The target is a DUF1488 family protein from Caballeronia, possibly just one domain of it.

Target sequence: MSADQRGVTFVLASKYGSVECTILRATLEACFWLPPNADDAKTLKIFHDGADRIQAIALRKLLAHPAARLELTTADFLRG

Starting nanobody, numbered sequentially along the chain: QVKLEESGGGSVQAGGSLRLSCAASGHISSSYIMGWFRQVPGKEREGVARIRIGGILMWYADSVRDRFTISQDNAKNTVYLQMNSLKLEDTAIYYCTLTPPNRGPGGPDAEVWGQGTQVTVSS

Folding the sequences together gives this model.
Amino acid sequence: MSADQRGVTFVLASKYGSVECTILRATLEACFWLPPNADDAKTLKIFHDGADRIQAIALRKLLAHPAARLELTTADFLRG
Amino acid sequence: QVKLEESGGGSVQAGGSLRLSCAASGHISSSYIMGWFRQVPGKEREGVARIRIGGILMWYADSVRDRFTISQDNAKNTVYLQMNSLKLEDTAIYYCTLTPPNRGPGGPDAEVWGQGTQVTVSS
């Protein structure tokens, strides 16, 4: 299992190289309905089930703010 | 109906490299996830790496994150696992998997599994 207390760490392949990303546990709880006491297996299932949305938001943030490392917070998933 | 054909396993000294391949026969869409699990005899299976087909998101287990790389060649319906800096603890049967689109939390899972390929790392 590679979920940790902070969240789930994953990699995006971009045309400029690979970017290490973390979606915070608080983001998964608020935006993907992760139960507060979910174990690693449940956390990874929620993450993988939401992968399309996570990828889209992460790519949007990366294009706006290029970086070698990226964190996805609840603010990244809000829409106006 | 998709079938998976794995290749690339074998024996290697610690510190060495191997590249696993998994070719999918049949139609695969961008909503599918492919990847690898591994199993040491007598222990539970563990996820190694996953990639969304046609996408840019990859996931790795903590134990392999800096050493293994998953990639895809969509023209060949094939994913690859490049395994570098291999350790004795990487010795296992590696199974390619294909996961169809999300059916909701806790729903039945129609994952497709390959037959497995042995990777043996010796000192």
């Amino acid at each position: 299992m590679s979920a940790d207390q902070r969240g789930v760490t994953f990699v995006l392949a971009s045309k400029y190289g690979s970017v290490e990303c973390t979606i915070l546990r608080a983001t998964l709880e608020a935006c993907f309905w992760l139960p507060p006491n979910a174990d690693d297996a449940k956390t990874l299932k929620i993450f993988h089930d939401g992968a399309d949305r996570i990828q889209a938001i992460a790519l949007r943030k990366l294009l706006a703010h290029p970086a070698a490392r990226l964190e996805l917070t609840t603010a990244d998933f809000l829409r106006g | 109906q998709v079938k998976l054909e794995e290749s690339g396993g074998g024996s290697v000294q610690a510190g060495g490299s191997l590249r696993l391949s998994c070719a999918a026969s049949g139609h695969i869409s961008s909503s599918y996830i492919m990847g690898w699990f591994r199993q040491v005899p007598g222990k539970e299976r563990e996820g190694v790496a996953r990639i969304r087909i046609g996408g840019i998101l990859m996931w790795y287990a903590d134990s392999v994150r800096d050493r293994f790389t998953i990639s895809q060649d969509n023209a060949k319906n094939t994913v690859y696992l490049q395994m570098n800096s291999l350790k004795l603890e990487d010795t296992a049967i590696y199974y390619c998997t294909l996961t169809p689109p999300n059916r909701g939390p806790g729903g039945p899972d129609a994952e497709v599994w390959g037959q497995g390929t042995q990777v043996t790392v010796s000192s």

Every structure and every change in binding here comes from prediction, not measurement.

When p.Met58Phe is applied to the starting nanobody, our initial template, contact with the target should weaken. Met58, in CDR2, forms a backbone hydrogen bond with Val11 on a target strand and rests against the target's Ala13. With phenylalanine there, no reliable bound structure emerges. A rigid ring may fit this strand less easily than flexible methionine.

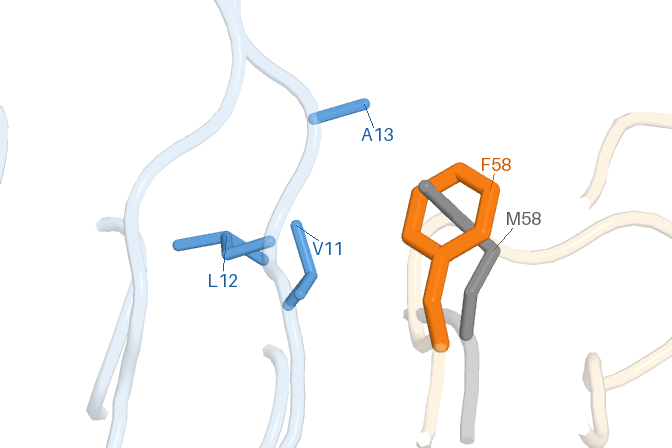
Binder p.Met58Phe beside target Val11, Leu12 and Ala13, with the old side chain gray, the new one orange and target residues blue. Dashes in these pictures mark polar contacts in a single prediction; a bond that most other predictions lack is treated as absent in the text.

My guess is that p.Gly55Ser leaves binding about the same. Either residue at this CDR2 position only grazes the target's Gln55. Nearby, binder Leu57 picks up target Ile54 but loses Leu12 and its hydrogen bond to Gln55, a reshuffle with no apparent benefit. The template keeps glycine.

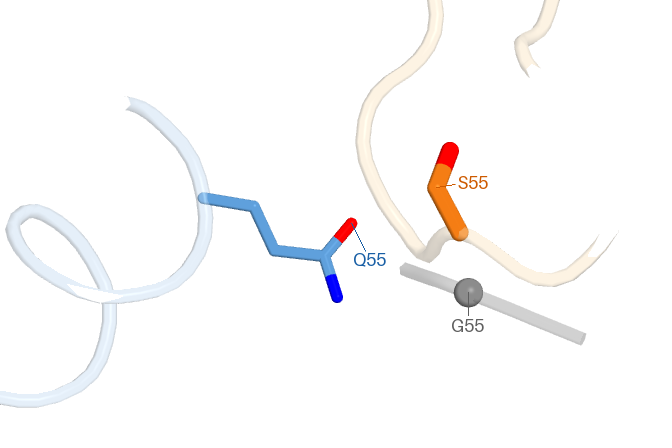
Binder p.Gly55Ser next to target Gln55.

The short version for p.Arg52Met with p.Leu57Gln: likely worse binding. In the template's CDR2, Arg52 forms a salt bridge with the target's Asp52, while Leu57 nestles against target Phe10, Leu12, Phe47 and Gln55. The variant has no dependable binding mode. A polar amide could be costly in that mostly greasy patch, but either mutation may be responsible.

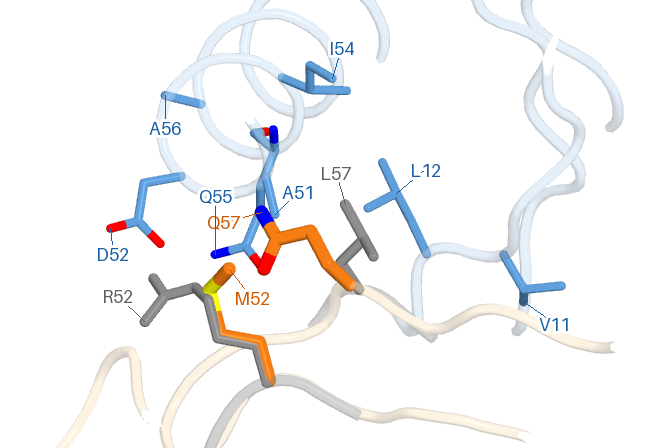
Binder p.Arg52Met and p.Leu57Gln, overlaid on the template's pose near target Leu12, Asp52 and Gln55.

As far as binding the target goes, p.Leu57Ile with p.Gly106Ser is predicted to be detrimental. Isoleucine keeps leucine's hydrophobicity but branches closer to the backbone, which might spoil the fit against target Phe10 and Phe47. Gly106, in CDR3, only brushes target Lys45. The variant's placement is uncertain, and the two effects cannot be separated.

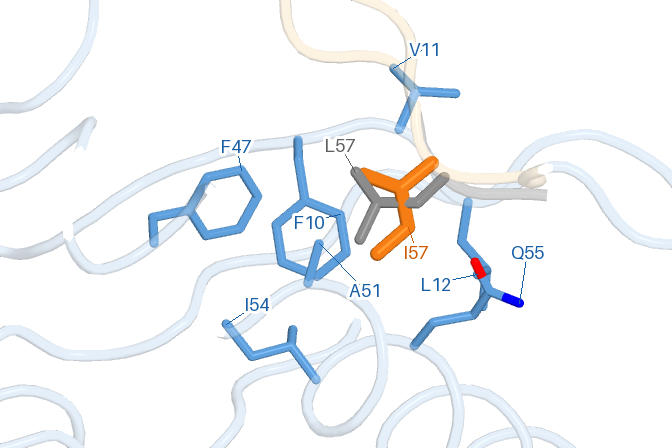
Binder p.Leu57Ile among target Phe10, Leu12, Phe47 and Gln55.

Introduced into the template, p.Gly55Asp and p.Pro105Glu produce a predicted loss in binding. Gly55 hardly meets the target, and Pro105, in CDR3, has no lasting contact with it, so the old contacts don't explain why no convincing complex forms. Added negative charge or altered loop shapes are possibilities.

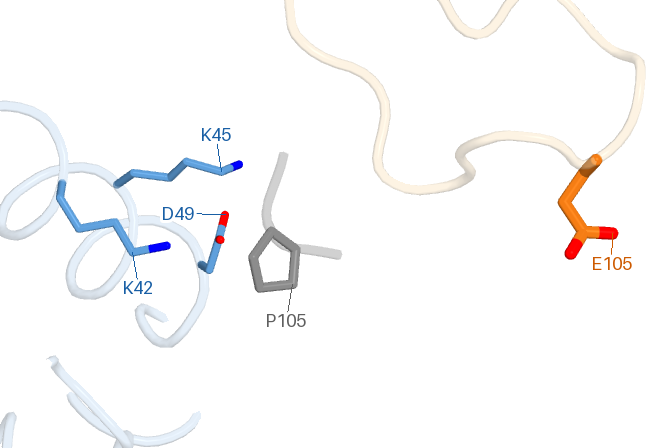
Binder p.Pro105Glu, overlaid on the template's pose near target Lys42, Lys45 and Asp49.

When p.Arg50Trp and p.Leu57Gln are applied together, contact with the target should weaken. Arg50, in CDR2, leans on His48 in a target helix, where a broad indole might be hard to accommodate. Glutamine again removes the hydrophobic side chain at binder position 57. With no trustworthy structure for the variant, either explanation remains open.

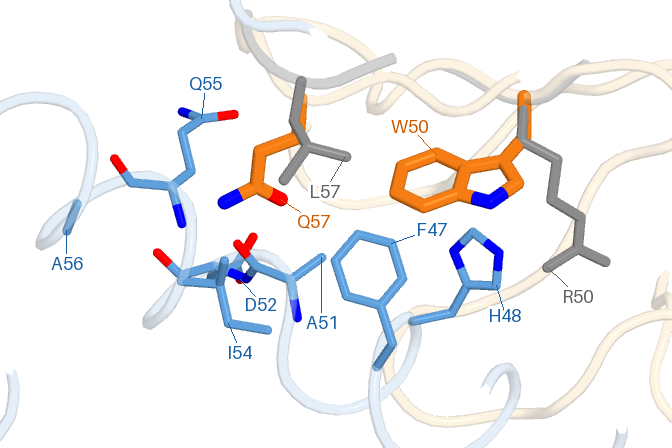
Binder p.Arg50Trp and p.Leu57Gln, overlaid on the template's pose near target Phe47, His48 and Gln55.

My guess is that p.Leu57Val weakens binding. Here position 57 changes alone, and that is enough to leave the binding mode unresolved. Valine is hydrophobic but shorter and branched near the backbone, so it probably cannot fill the space between target Phe10, Leu12 and Phe47 as leucine does.

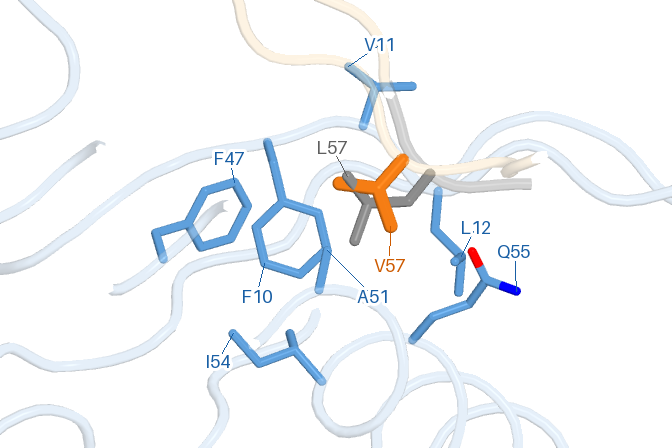
Binder p.Leu57Val among target Phe10, Leu12, Phe47 and Gln55.

The short version for p.Ile56Met: likely worse binding. Ile56, in CDR2, touches target Leu12, Ala13, Gln55 and Leu59, and its backbone hydrogen bonds to Ala13 and Gln55. Methionine yields no reliable complex. Isoleucine's branch at the beta carbon favors an extended backbone, which may help hold those bonds in place.

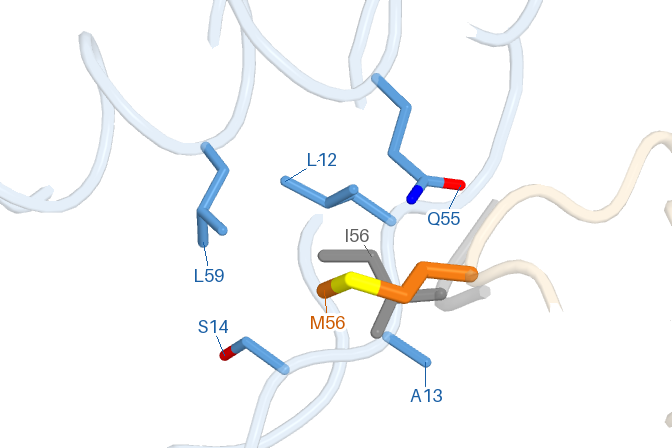
Binder p.Ile56Met beside target Leu12, Ala13, Gln55 and Leu59.

As far as binding the target goes, p.Arg52Leu is predicted to be strongly beneficial. The salt bridge to target Asp52 disappears, but leucine lies against Ala51, Asp52 and Gln55 on the target helix, and binder Ser31 now hydrogen bonds to Asp52. A compact, nonpolar side chain seems to suit this surface better than a long, charged one. This variant becomes the template.

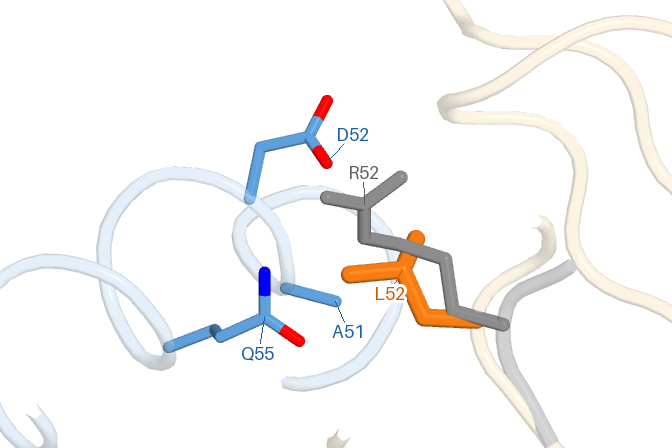
Binder p.Arg52Leu against target Ala51, Asp52 and Gln55.

Introduced into the new template, p.Leu52Trp and p.Leu57Phe produce a large predicted loss in binding. Both leucines sit against the target, one by Ala51 and the other by Phe10 and Phe47. With aromatic rings in their place, no credible bound arrangement appears. Crowding at either site, or both, is a plausible cause.

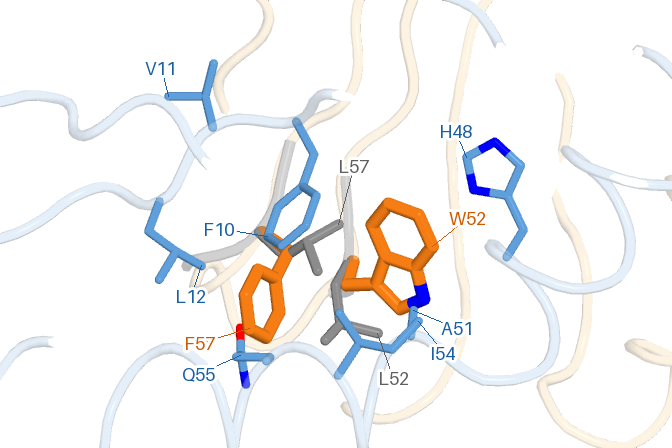
Binder p.Leu52Trp and p.Leu57Phe, overlaid on the template's pose near target Phe10, Leu12, Ala51 and Gln55.

When p.Ile56Val is applied, contact with the target should persist with little net change. Valine gives up target Leu12 but still touches Ala13, Gln55 and Leu59, and the backbone hydrogen bonds survive. It shares isoleucine's beta branch, which may matter more than the missing carbon. The template keeps isoleucine.

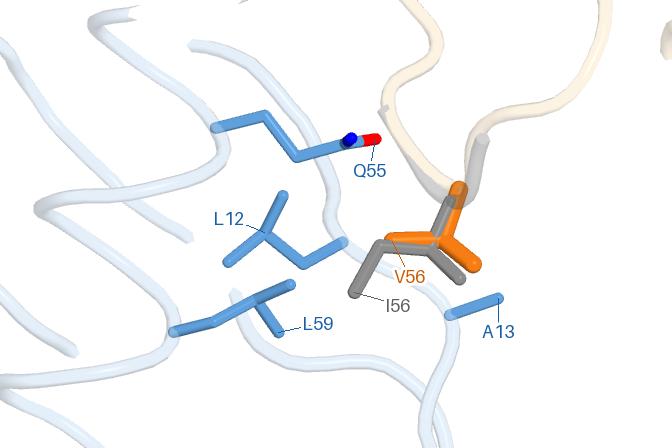
Binder p.Ile56Val beside target Leu12, Ala13, Gln55 and Leu59.

My guess is that p.Pro101Arg strengthens binding. Pro101, in CDR3, makes no consistent contact. Arginine reaches the target, hydrogen bonding to the backbone of His48 and Asp49, resting on Asp49 and forming a salt bridge with Asp52. That acidic residue thus regains a charged partner while binder Leu52 stays in place, which probably explains the gain. The template takes on Arg101.

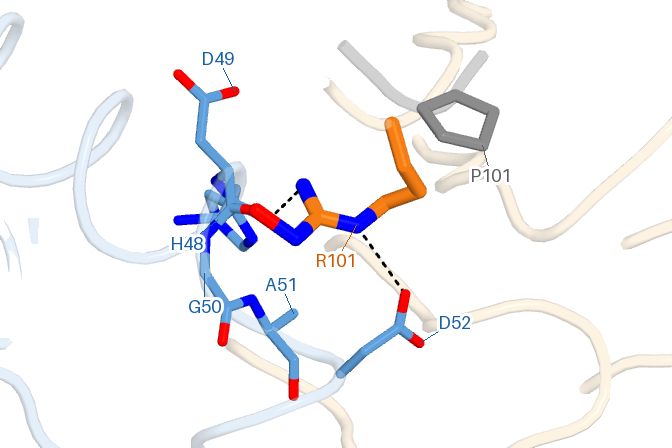
Binder p.Pro101Arg near target His48, Asp49 and Asp52.

The short version for p.Leu52Lys: likely worse binding. Lysine touches target Ala51, Asp52 and Gln55 just as leucine does and adds a salt bridge to Asp52, while binder Leu57 slips off target Leu12. As with arginine at this position, the ion pair may not repay the cost of drawing a charge out of water.

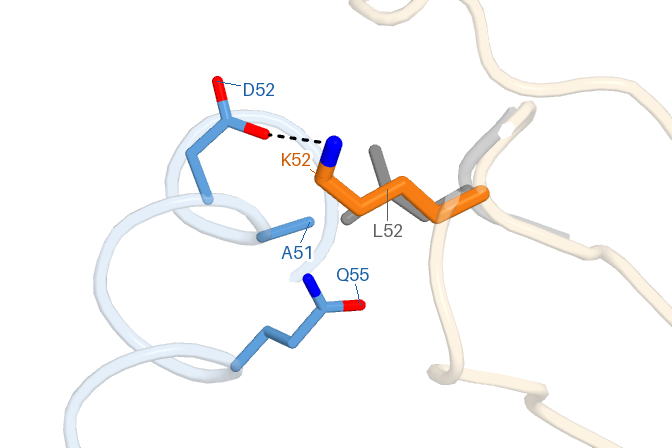
Binder p.Leu52Lys against target Ala51, Asp52 and Gln55.

As far as binding the target goes, p.Ile28Thr with p.Ile56Val is expected to be roughly neutral. Position 28, in CDR1, has no sustained contact with either side chain. Val56 again lets go of target Leu12 while preserving its other interactions. Neither mutation is carried forward.

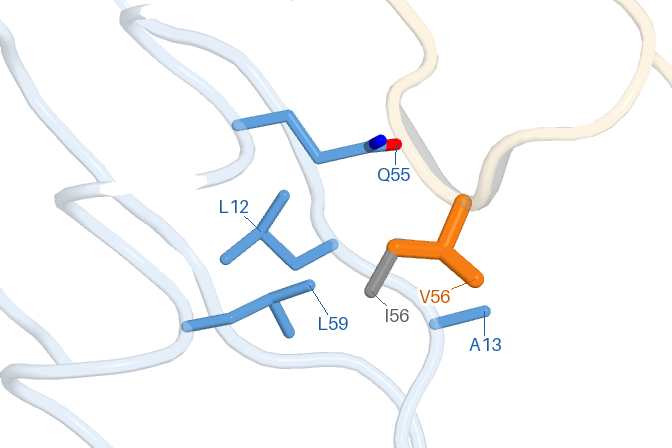
Binder p.Ile56Val with target Leu12, Ala13, Gln55 and Leu59.

Introduced into the template, p.Ile56Phe and p.Arg103Lys produce a predicted loss in binding. Phe56 retains the backbone hydrogen bonds but loses target Leu12 and Leu59, and binder Leu57 also parts from Leu12. Position 103, in CDR3, makes no stable contact before or after. The lost packing casts suspicion on the ring, though neither mutation is tested alone.

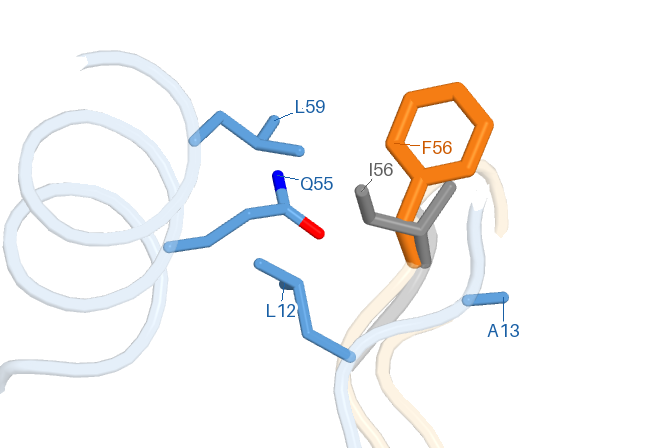
Binder p.Ile56Phe beside target Leu12, Ala13, Gln55 and Leu59.

When p.Leu57Ser and p.Asn102Tyr are applied, contact with the target should weaken sharply. Small, polar serine would leave the hydrophobic patch around target Phe10 and Phe47 largely unfilled. Asn102, in CDR3, only skims target Asp49. The variant has no well-defined binding mode, which fits the other replacements of Leu57, although tyrosine could contribute.

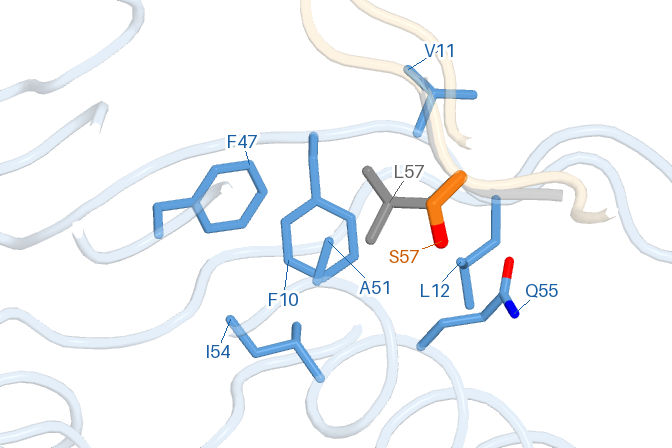
Binder p.Leu57Ser, overlaid on the template's pose among target Phe10, Leu12 and Phe47.

My guess is that p.Arg50Ile with p.Ile56Val strengthens binding. Ile50 keeps arginine's contact with target His48 and adds Leu44, while Val56 behaves as before. Binder Phe37 also meets Leu44, Thr99 meets His48 and Arg101 settles against Asp52, though Trp59 leaves His48. Valine's earlier neutrality suggests that the gain comes from nonpolar packing at position 50, but Ile50 is never tested alone. Both mutations join the template.

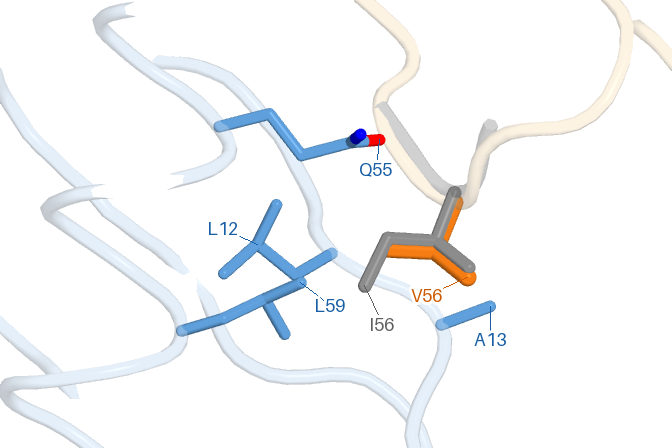
Binder p.Ile56Val alongside target Leu12, Ala13, Gln55 and Leu59.

That variant is the best overall, combining p.Arg50Ile, p.Arg52Leu, p.Ile56Val and p.Pro101Arg. It is predicted to bind far better than the starting nanobody, with a confidently modelled interface.

Final sequence: QVKLEESGGGSVQAGGSLRLSCAASGHISSSYIMGWFRQVPGKEREGVAIILIGGVLMWYADSVRDRFTISQDNAKNTVYLQMNSLKLEDTAIYYCTLTPRNRGPGGPDAEVWGQGTQVTVSS

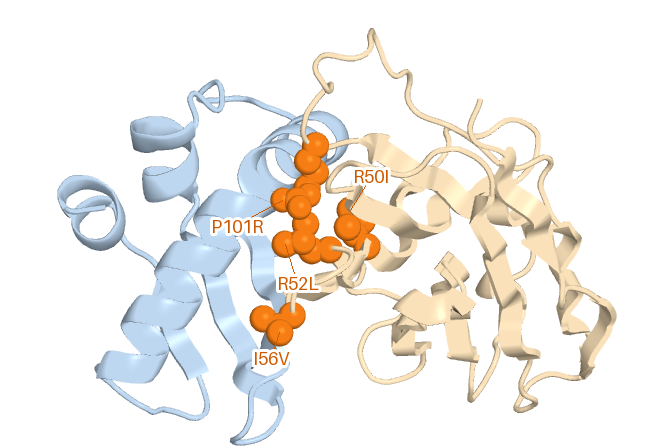
The final complex, with the target pale blue, the binder pale orange and side chains that differ from the start as orange spheres.

For this target, the predictions favor an interface carried by CDR2. The backbones of binder residues 56 and 58 pair with the target strand at Ala13 and Val11. Position 56 does best with beta-branched isoleucine or valine, and position 58 with methionine over phenylalanine. Leu57 fills the patch formed by target Phe10, Leu12 and Phe47, and every variant replacing it fares worse. Beside it, binder Trp59 covers target Phe10, Leu44 and Phe47.

Along the target's helical surface, the predictions favor medium-sized nonpolar side chains: leucine at binder position 52 against Ala51 and Gln55, and probably isoleucine at 50 against Leu44 and His48, with support from binder Ile33, Phe37 and Thr99. The charged partner for target Asp52 is best supplied from CDR3, by Arg101.

They argue against a positive charge at binder position 52, even one that makes a salt bridge, and against shortening Leu57 or making it polar. New aromatic rings in CDR2 also look unpromising, though most are tested only alongside another mutation.